Student: A tyrosine sits on a strand of this target, an HMA domain-containing protein, in a site rich in lysines and arginines. I want to compare antibody Fv variants against it.

The target is: MMQYKIMLTARKMGGFCKSCIQEFSMTLEANDTADAVEKAKKQSGVNLDTHKININYIREVNQC

The starting Fv is: VH: QVQLVQSGAEVKKPGASVKVSCKAFGYTFTDYNLHWVRQAPGQGLEWVGWIPPDEGARNYAQKFQGRVTMTRDTSISTAYMELSRLRSDDTAVYYCAREGEYERGLGIWGQGTMVTVSS VL: DIQMTQSPSSVSASVGDRVTIACRASESVSELLNWYQQRPGKAPQLLIYAADVLHSGVPSRFSGSGSGTDFTLTINSLQPEDFATYYCQQHKLGLFTFGGGTKLEIK

Co-folded model of the target and the binder:
């Protein structure tokens, strides 16, 4: 298990506008990058039927 | 080998339109965002916009809103940028570039397409 | 739009020198900052993403640092092939802005 720092945006489908975009930043434990992405989407609580998620940043972070 | 190959140089008159193509090789075209970046002679890089691999919303730089259209044809792994109502300060090299996963930068660039706008 | 200011606009240095290039954002971009190298007559090449992560194949003499508004690119032990123009680029909210560039000339 490794810690990942993730930043994502959720954009309401149908256009470009700053007020349509929500930003999320989180740190979570995951087995790999793909696992971390799925956990981040779930933790965001974003409705994927109405919003598209973009991962803007993902990085494994060390505890050293 | 992953690469992006762009259409050839264009010479246009003010008021015309230009459509630049960018053909992708060596990767799954629909898995990555493509960006367009231009560079006027002797000047810096200027972001024009990007198109996601799906039919989602396009992001254009504000200065190009209303003049630029980005499209793609997934059957031939090709993206297009069309710029209308050309003026002399649109003279530049236009690059397409592939963004890495998770917005990890523009790691693959086309060779550039010179667009010259002159009367 | 977020403005990106690079300094210096040009620098001359010798092989073996340590060179530092600065990039400042008009508002916080967190760690959403990339660096590119452009050699004369060539397309740009990605050097660094996420402020400090080297892109695949980039020599370890390159490093990045910073978060928020102030970022630096450092080249340790400058080599002749490092003669190029360097650009920073932010991507907050998926909207890209490049800095004006820093031209590095080798003495």
């Amino acid at each position: 298990m490794m810690q990942y720092k993730i930043m994502l945006t959720a954009r309401k489908m149908g256009g470009f506008c700053k007020s349509c975009i929500q930003e999320f930043s989180m740190t979570l434990e995951a087995n790999d990058t793909a696992d971390a992405v799925e956990k981040a989407k779930k933790q965001s609580g974003v409705n994927l039927d109405t919003h598209k998620i973009n991962i803007n940043y993902i990085r494994e972070v060390n505890q050293c | 080998q992953v690469q992006l190959v762009q259409s050839g140089a264009e010479v246009k008159k003010p008021g015309a339109s230009v459509k630049v193509s960018c053909k992708a090789f060596g990767y799954t075209f629909t898995d990555y965002n493509l960006h367009w970046v231009r560079q006027a002679p002797g000047q810096g890089l200027e972001w024009v916009g990007w198109i996601p691999p799906d039919e989602g919303a396009r992001n254009y730089a504000q200065k190009f809103q209303g003049r630029v259209t980005m499209t793609r044809d997934t059957s031939i792994s090709t993206a297009y940028m069309e710029l209308s109502r050309l003026r002399s300060d649109d003279t530049a090299v236009y690059y397409c570039a592939r963004e890495g996963e998770y917005e990890r930068g523009l790691g693959i660039w086309g060779q550039g397409t010179m667009v010259t706008v002159s009367s | 739009d977020i403005q990106m200011t690079q300094s210096p606009s040009s620098v001359s240095a010798s092989v073996g020198d340590r060179v530092t290039i600065a990039c400042r954002a008009s508002e916080s971009v967190s760690e959403l900052l990339n660096w590119y190298q452009q050699r004369p007559g060539k397309a740009p090449q990605l050097l660094i993403y996420a402020a400090d992560v080297l892109h695949s194949g980039v020599p370890s003499r390159f490093s990045g640092s910073g978060s928020g508004t102030d970022f630096t690119l450092t080249i340790n032990s400058l080599q002749p092939e490092d003669f190029a123009t360097y650009y920073c680029q932010q991507h907050k909210l998926g909207l890209f802005t490049f800095g004006g560039g820093t031209k590095l000339e080798i003495k």

Tutor: Every structure and binding outcome here is a prediction, with no experiment behind it. Antibody residues carry HC or LC for heavy or light chain, numbered sequentially along each, and unprefixed residues are the target's. Each candidate is made from the best design so far, the template, and compared with it.

Student: HC Glu103 hydrogen-bonds to Asn56, and HC Arg104 to the backbone of Ile58. Is binding lost with HC Glu103Ser/Arg104Ser?

Tutor: Yes, predicted binding declines, and the antibody has no reliable placement. Serines may be too short to reach those partners, though either mutation could be responsible.

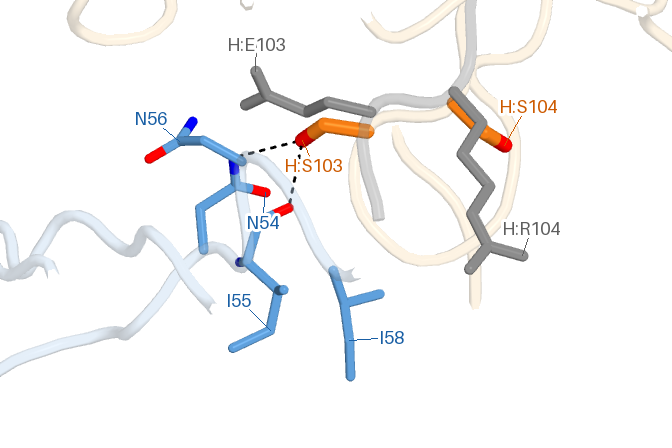
HC Glu103Ser/Arg104Ser near Asn56 and Ile58, with old side chains gray, new ones orange and target residues blue. Each close-up shows one of several predicted models, with close polar atoms joined by dashes; the text follows the consensus of the predictions, so the two can differ.

Student: Does HC Arg104Ile alone, replacing that partner of Ile58, reduce binding?

Tutor: Yes, it sharply reduces predicted binding, leaving the pose uncertain. Isoleucine's side chain cannot donate a hydrogen bond, which probably matters here.

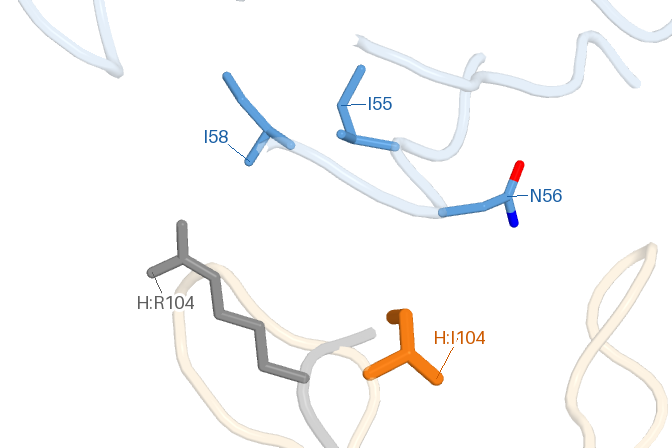
HC Arg104Ile, overlaid on the template's pose, near Ile55, Asn56 and Ile58.

Student: HC Glu103 contacts Asn56, and LC Ser30 rests against Met7. What's the verdict on HC Glu103Asn/LC Ser30Lys?

Tutor: Unfavourable, with much weaker predicted binding and no dependable pose. Lysine may suit this basic surface poorly, but its effect isn't isolated.

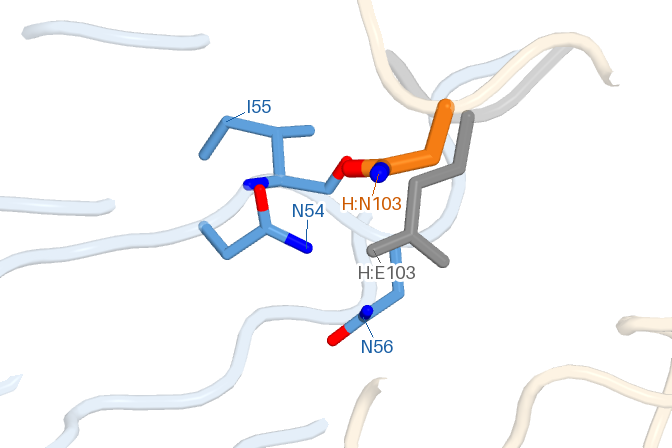
HC Glu103Asn beside Asn54, Ile55 and Asn56.

Student: Is binding lost with LC Ser30Ala, at that same Met7 contact?

Tutor: No, it's predicted to be preserved. Alanine still meets Met7, so the hydroxyl seems dispensable, and LC Leu95 gains contact with Phe16. The template stays.

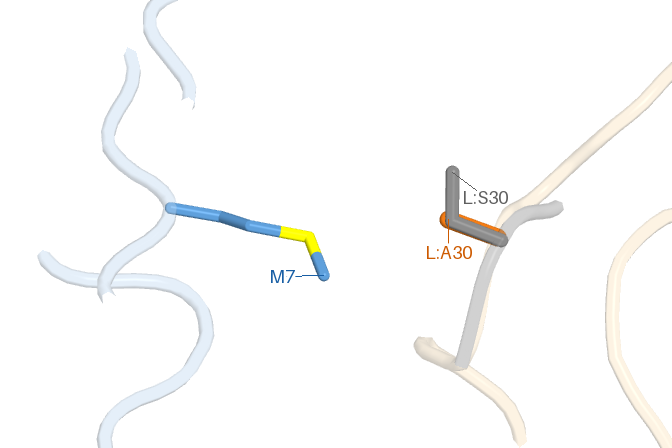
LC Ser30Ala beside Met7.

Student: HC Pro52 has no consistent contact, while LC Leu93 lies against Glu23. Does HC Pro52Glu/LC Leu93Ile reduce binding?

Tutor: Yes, greatly, in the prediction. Glutamate's length or isoleucine's branching might fit badly, but without a trustworthy pose the cause is unresolved.

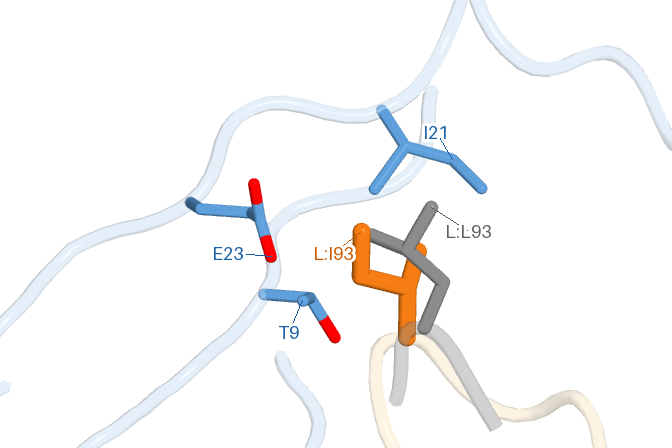
LC Leu93Ile, overlaid on the template's pose, near Thr9, Ile21 and Glu23.

Student: HC Asp54 forms a salt bridge with Lys52, and HC Arg104 bonds to Ile58. What's the verdict on HC Asp54Gly/Arg104Phe?

Tutor: Unfavourable, with far weaker modelled binding and no settled placement. Neither replacement can make its predecessor's polar interaction, so both may contribute.

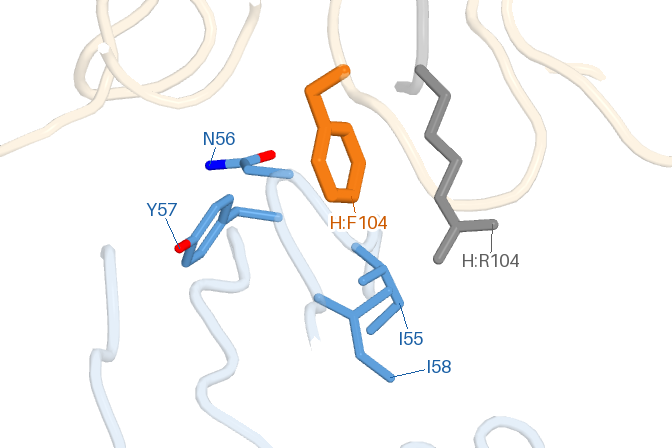
HC Arg104Phe near Ile55, Asn56, Tyr57 and Ile58.

Student: Is binding lost with HC Asp54Thr alone, opposite Lys52?

Tutor: Yes, predicted binding declines steeply, and the pose is unreliable. Threonine is polar but neutral, suggesting that the charge pairing matters.

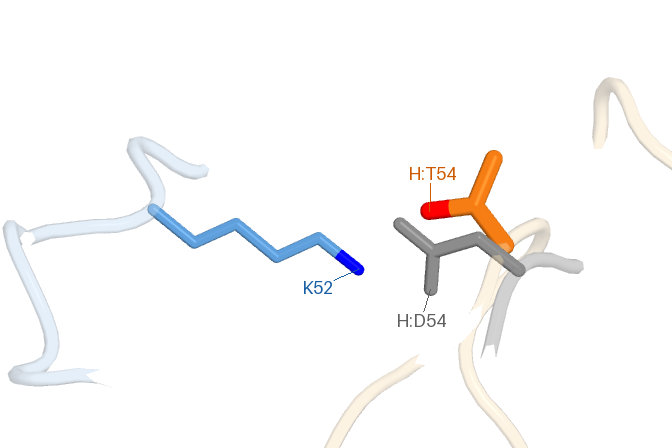
HC Asp54Thr, overlaid on the template's pose, beside Lys52.

Student: LC Glu31 pairs with Lys5 and touches Tyr57, while LC Leu32 contacts Met7, Asn56 and Tyr57. Does LC Glu31Leu/Leu32Tyr reduce binding?

Tutor: Yes, computed binding falls heavily, with no clear docking position. Leucine cannot keep the salt bridge, and tyrosine may crowd its neighbours.

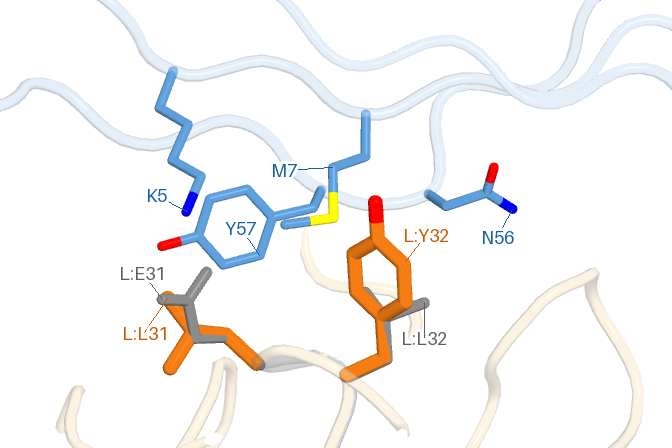
LC Glu31Leu/Leu32Tyr, overlaid on the template's pose, near Lys5, Met7, Asn56 and Tyr57.

Student: HC Asn59 grazes Arg11, and LC Leu93 meets Glu23. What's the verdict on HC Asn59Gly/LC Leu93Arg?

Tutor: Unfavourable: predicted binding is much weaker, and no convincing pose emerges. Glycine might loosen its loop, or arginine might not fit.

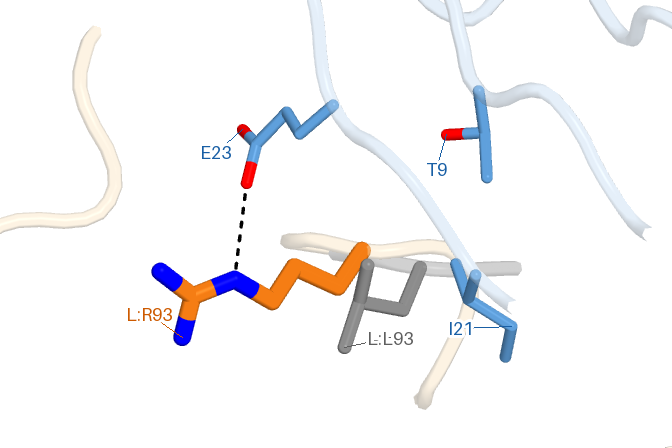
LC Leu93Arg near Thr9, Ile21 and Glu23.

Student: LC Gly94 only brushes Asn56. Is binding lost with LC Gly94Asp?

Tutor: No, a large gain is predicted, and this becomes the template. The aspartate sits against Thr9, hydrogen-bonds to it and forms a salt bridge with Arg11, probably anchoring a loop where glycine offers no side chain.

The heavy chain adjusts too. HC Asn33 hydrogen-bonds to Asn54, HC Arg104 leans on Asn54, and HC Tyr102 trades its Ile55 contact for a backbone hydrogen bond with Ile58. HC Glu103 loses its hold on Asn56.

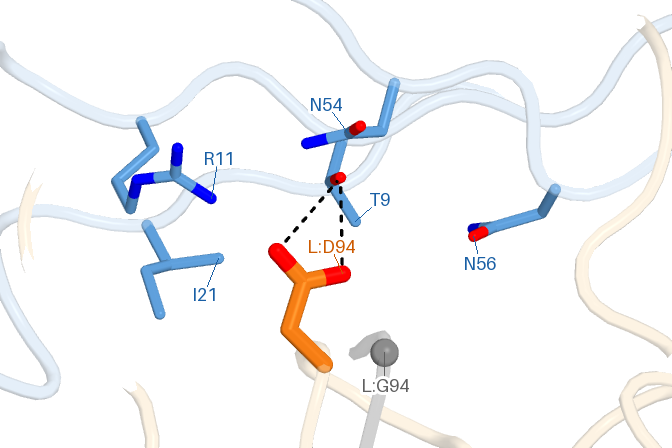
LC Gly94Asp near Thr9, Arg11 and Asn56.

Student: Besides that backbone bond, HC Tyr102 nestles against Thr33, Val37 and Ile58. LC Leu32 still meets Met7, Asn56 and Tyr57. Does HC Tyr102Phe/LC Leu32Ile reduce binding?

Tutor: Yes, it markedly reduces predicted binding. Both replacements keep their packing partners, but the backbone bond disappears, as does a salt bridge from LC Lys92 to Glu23. The hydroxyl or leucine's shape may matter, though the contacts don't fully explain so large a drop.

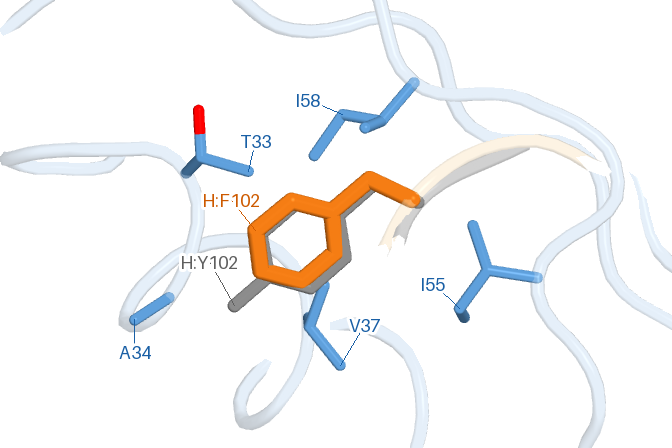
HC Tyr102Phe among Thr33, Val37 and Ile58.

Student: HC Glu101 has no lasting target contact. What's the verdict on HC Glu101Leu?

Tutor: Neutral. Predicted binding is about unchanged, so the template stays. Leucine merely skims Ile55, suggesting a peripheral position.

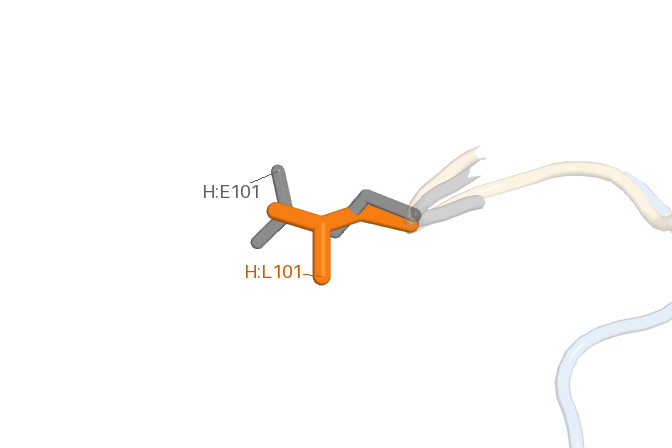
HC Glu101Leu, with no target residue close enough to draw.

Student: LC Tyr49, in the framework, lies against Tyr57, and LC Val53 grazes Arg59. Is binding lost with LC Tyr49Leu/Val53Asp?

Tutor: Yes, modelled binding declines. Leucine loses Tyr57, and aspartate hardly reaches Arg59. HC Tyr102 regains Ile55 but loses its backbone bond. Plausibly, aromatic packing is given up with no new salt bridge to compensate.

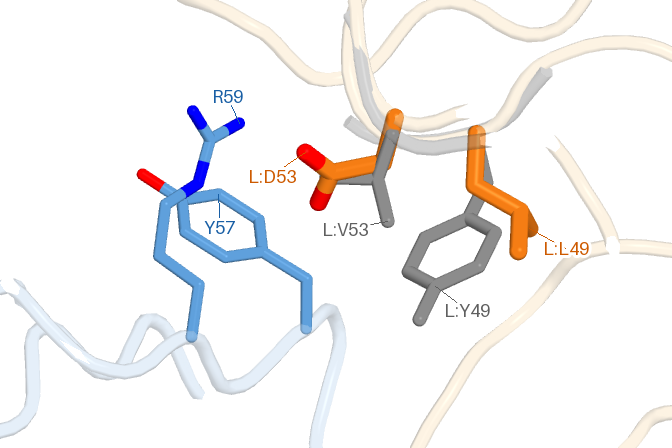
LC Tyr49Leu/Val53Asp beside Tyr57 and Arg59.

Student: LC Leu93 now contacts Ile21 and Glu23, with a backbone hydrogen bond to the latter. Does LC Leu93Phe reduce binding?

Tutor: No, predicted binding holds, and the template is unchanged. Phenylalanine keeps those interactions, although HC Ala57 loses Phe16. There seems to be room for a ring, but no benefit.

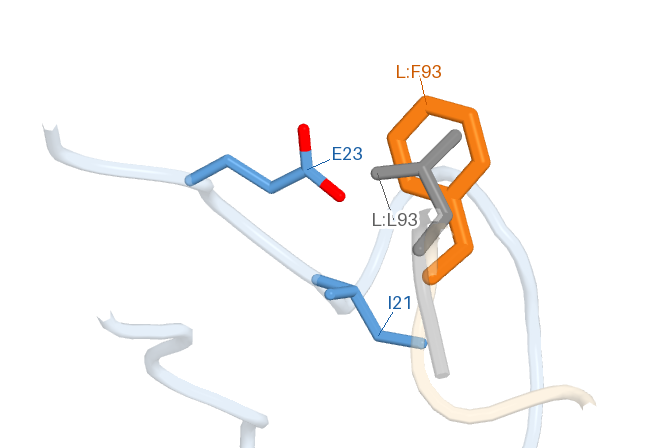
LC Leu93Phe beside Ile21 and Glu23.

Student: HC Pro52 still lacks a regular partner. What's the verdict on HC Pro52Asp?

Tutor: Favourable: predicted binding improves, making this the template. Aspartate forms salt bridges with Arg11 and Lys52, while HC Glu55 pairs with Arg11 and touches Met13. LC Asp94 gives up Arg11, and HC Ala57 loses Phe16.

An acidic cluster appears to suit this basic patch. The earlier glutamate here comes with a second mutation and a different template, so we can't attribute the difference to length alone.

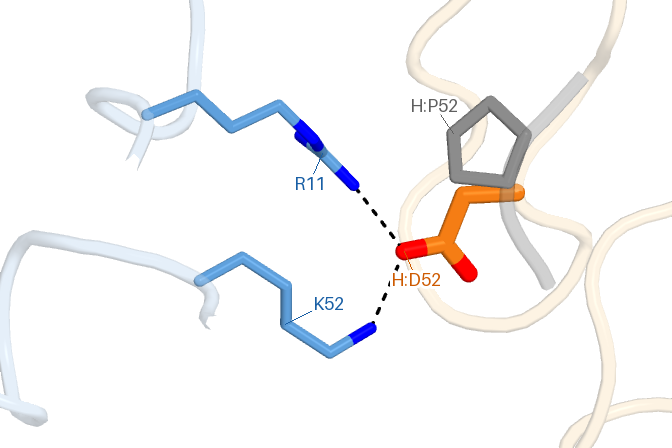
HC Pro52Asp beside Arg11 and Lys52.

Student: HC Glu103 now only skims Ile55, Asn56 and Tyr57, as LC Val53 does Arg59. Is binding lost with HC Glu103Phe/LC Val53Leu?

Tutor: No, a gain is predicted, and both enter the template. Phenylalanine's contacts remain faint, but leucine settles against Arg59. HC Tyr102 adds Ala34 and Ile55 while losing its backbone bond, so that bond seems dispensable. Leucine's longer reach may help, though neither mutation is tested alone.

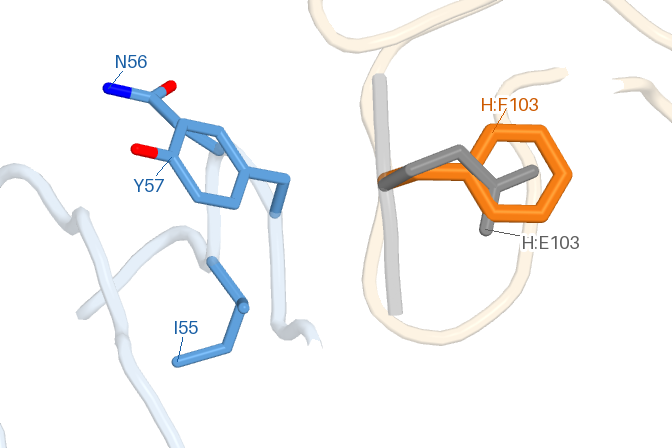
HC Glu103Phe near Ile55, Asn56 and Tyr57.

Student: LC Glu31 now pairs with Lys5 and Arg59 and hydrogen-bonds to Tyr57. LC Asp94 bonds to Thr9 and touches Ile21. Does LC Glu31Leu/Asp94Ser reduce binding?

Tutor: Yes, it reduces predicted binding. Leucine keeps only packing against Tyr57, and serine scarcely reaches Thr9. HC Asn33 also loses Asn54, HC Tyr102 loses Ala34, and HC Arg104 loses Ile55. Removing both acids probably loosens the wider interface.

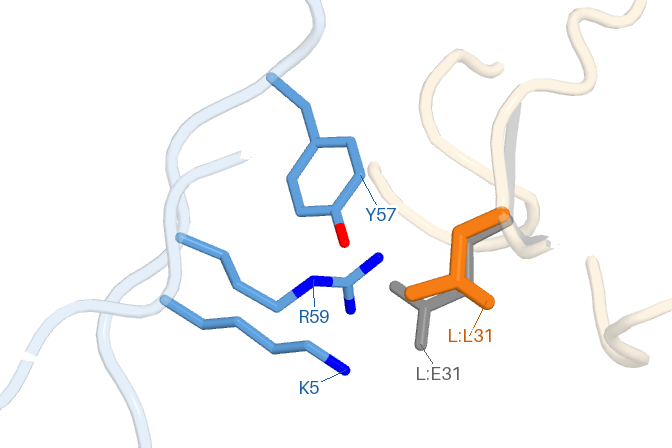
LC Glu31Leu near Lys5, Tyr57 and Arg59.

Student: Which design ranks best overall?

Tutor: The one carrying HC Pro52Asp/Glu103Phe and LC Val53Leu/Gly94Asp. It is predicted to bind far better than the start, with a confidently modelled interface.

Its sequence is: VH: QVQLVQSGAEVKKPGASVKVSCKAFGYTFTDYNLHWVRQAPGQGLEWVGWIDPDEGARNYAQKFQGRVTMTRDTSISTAYMELSRLRSDDTAVYYCAREGEYFRGLGIWGQGTMVTVSS VL: DIQMTQSPSSVSASVGDRVTIACRASESVSELLNWYQQRPGKAPQLLIYAADLLHSGVPSRFSGSGSGTDFTLTINSLQPEDFATYYCQQHKLDLFTFGGGTKLEIK

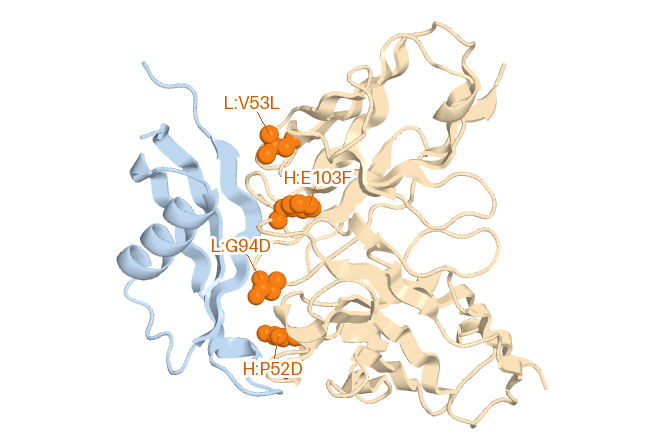
The whole final complex, with the target pale blue, the antibody pale orange and side chains that differ from the start as orange spheres.

Student: What does this target want from a binder?

Tutor: The predictions favour well-placed acids facing its basic residues: HC Asp52, HC Asp54 and HC Glu55 around Arg11 and Lys52, LC Glu31 at Lys5 and Arg59, and LC Asp52 at Arg59. Further polar links join LC Asp94 to Thr9, HC Asn33 to Asn54, and LC Lys92 to Glu23.

For packing, they favour HC Tyr102 between the target's helix and strand, HC Arg104 along Asn54 to Asn56, LC Leu32 against Met7 and Tyr57, and LC Leu53 against Arg59. Leucine or phenylalanine serves at LC position 93, and serine or alanine at LC position 30.

They argue against removing the paired acids or replacing HC Arg104. Candidates that change HC Tyr102, LC Leu32 or LC Tyr49 also fare worse, even with conservative replacements, although that evidence comes only from combined mutations.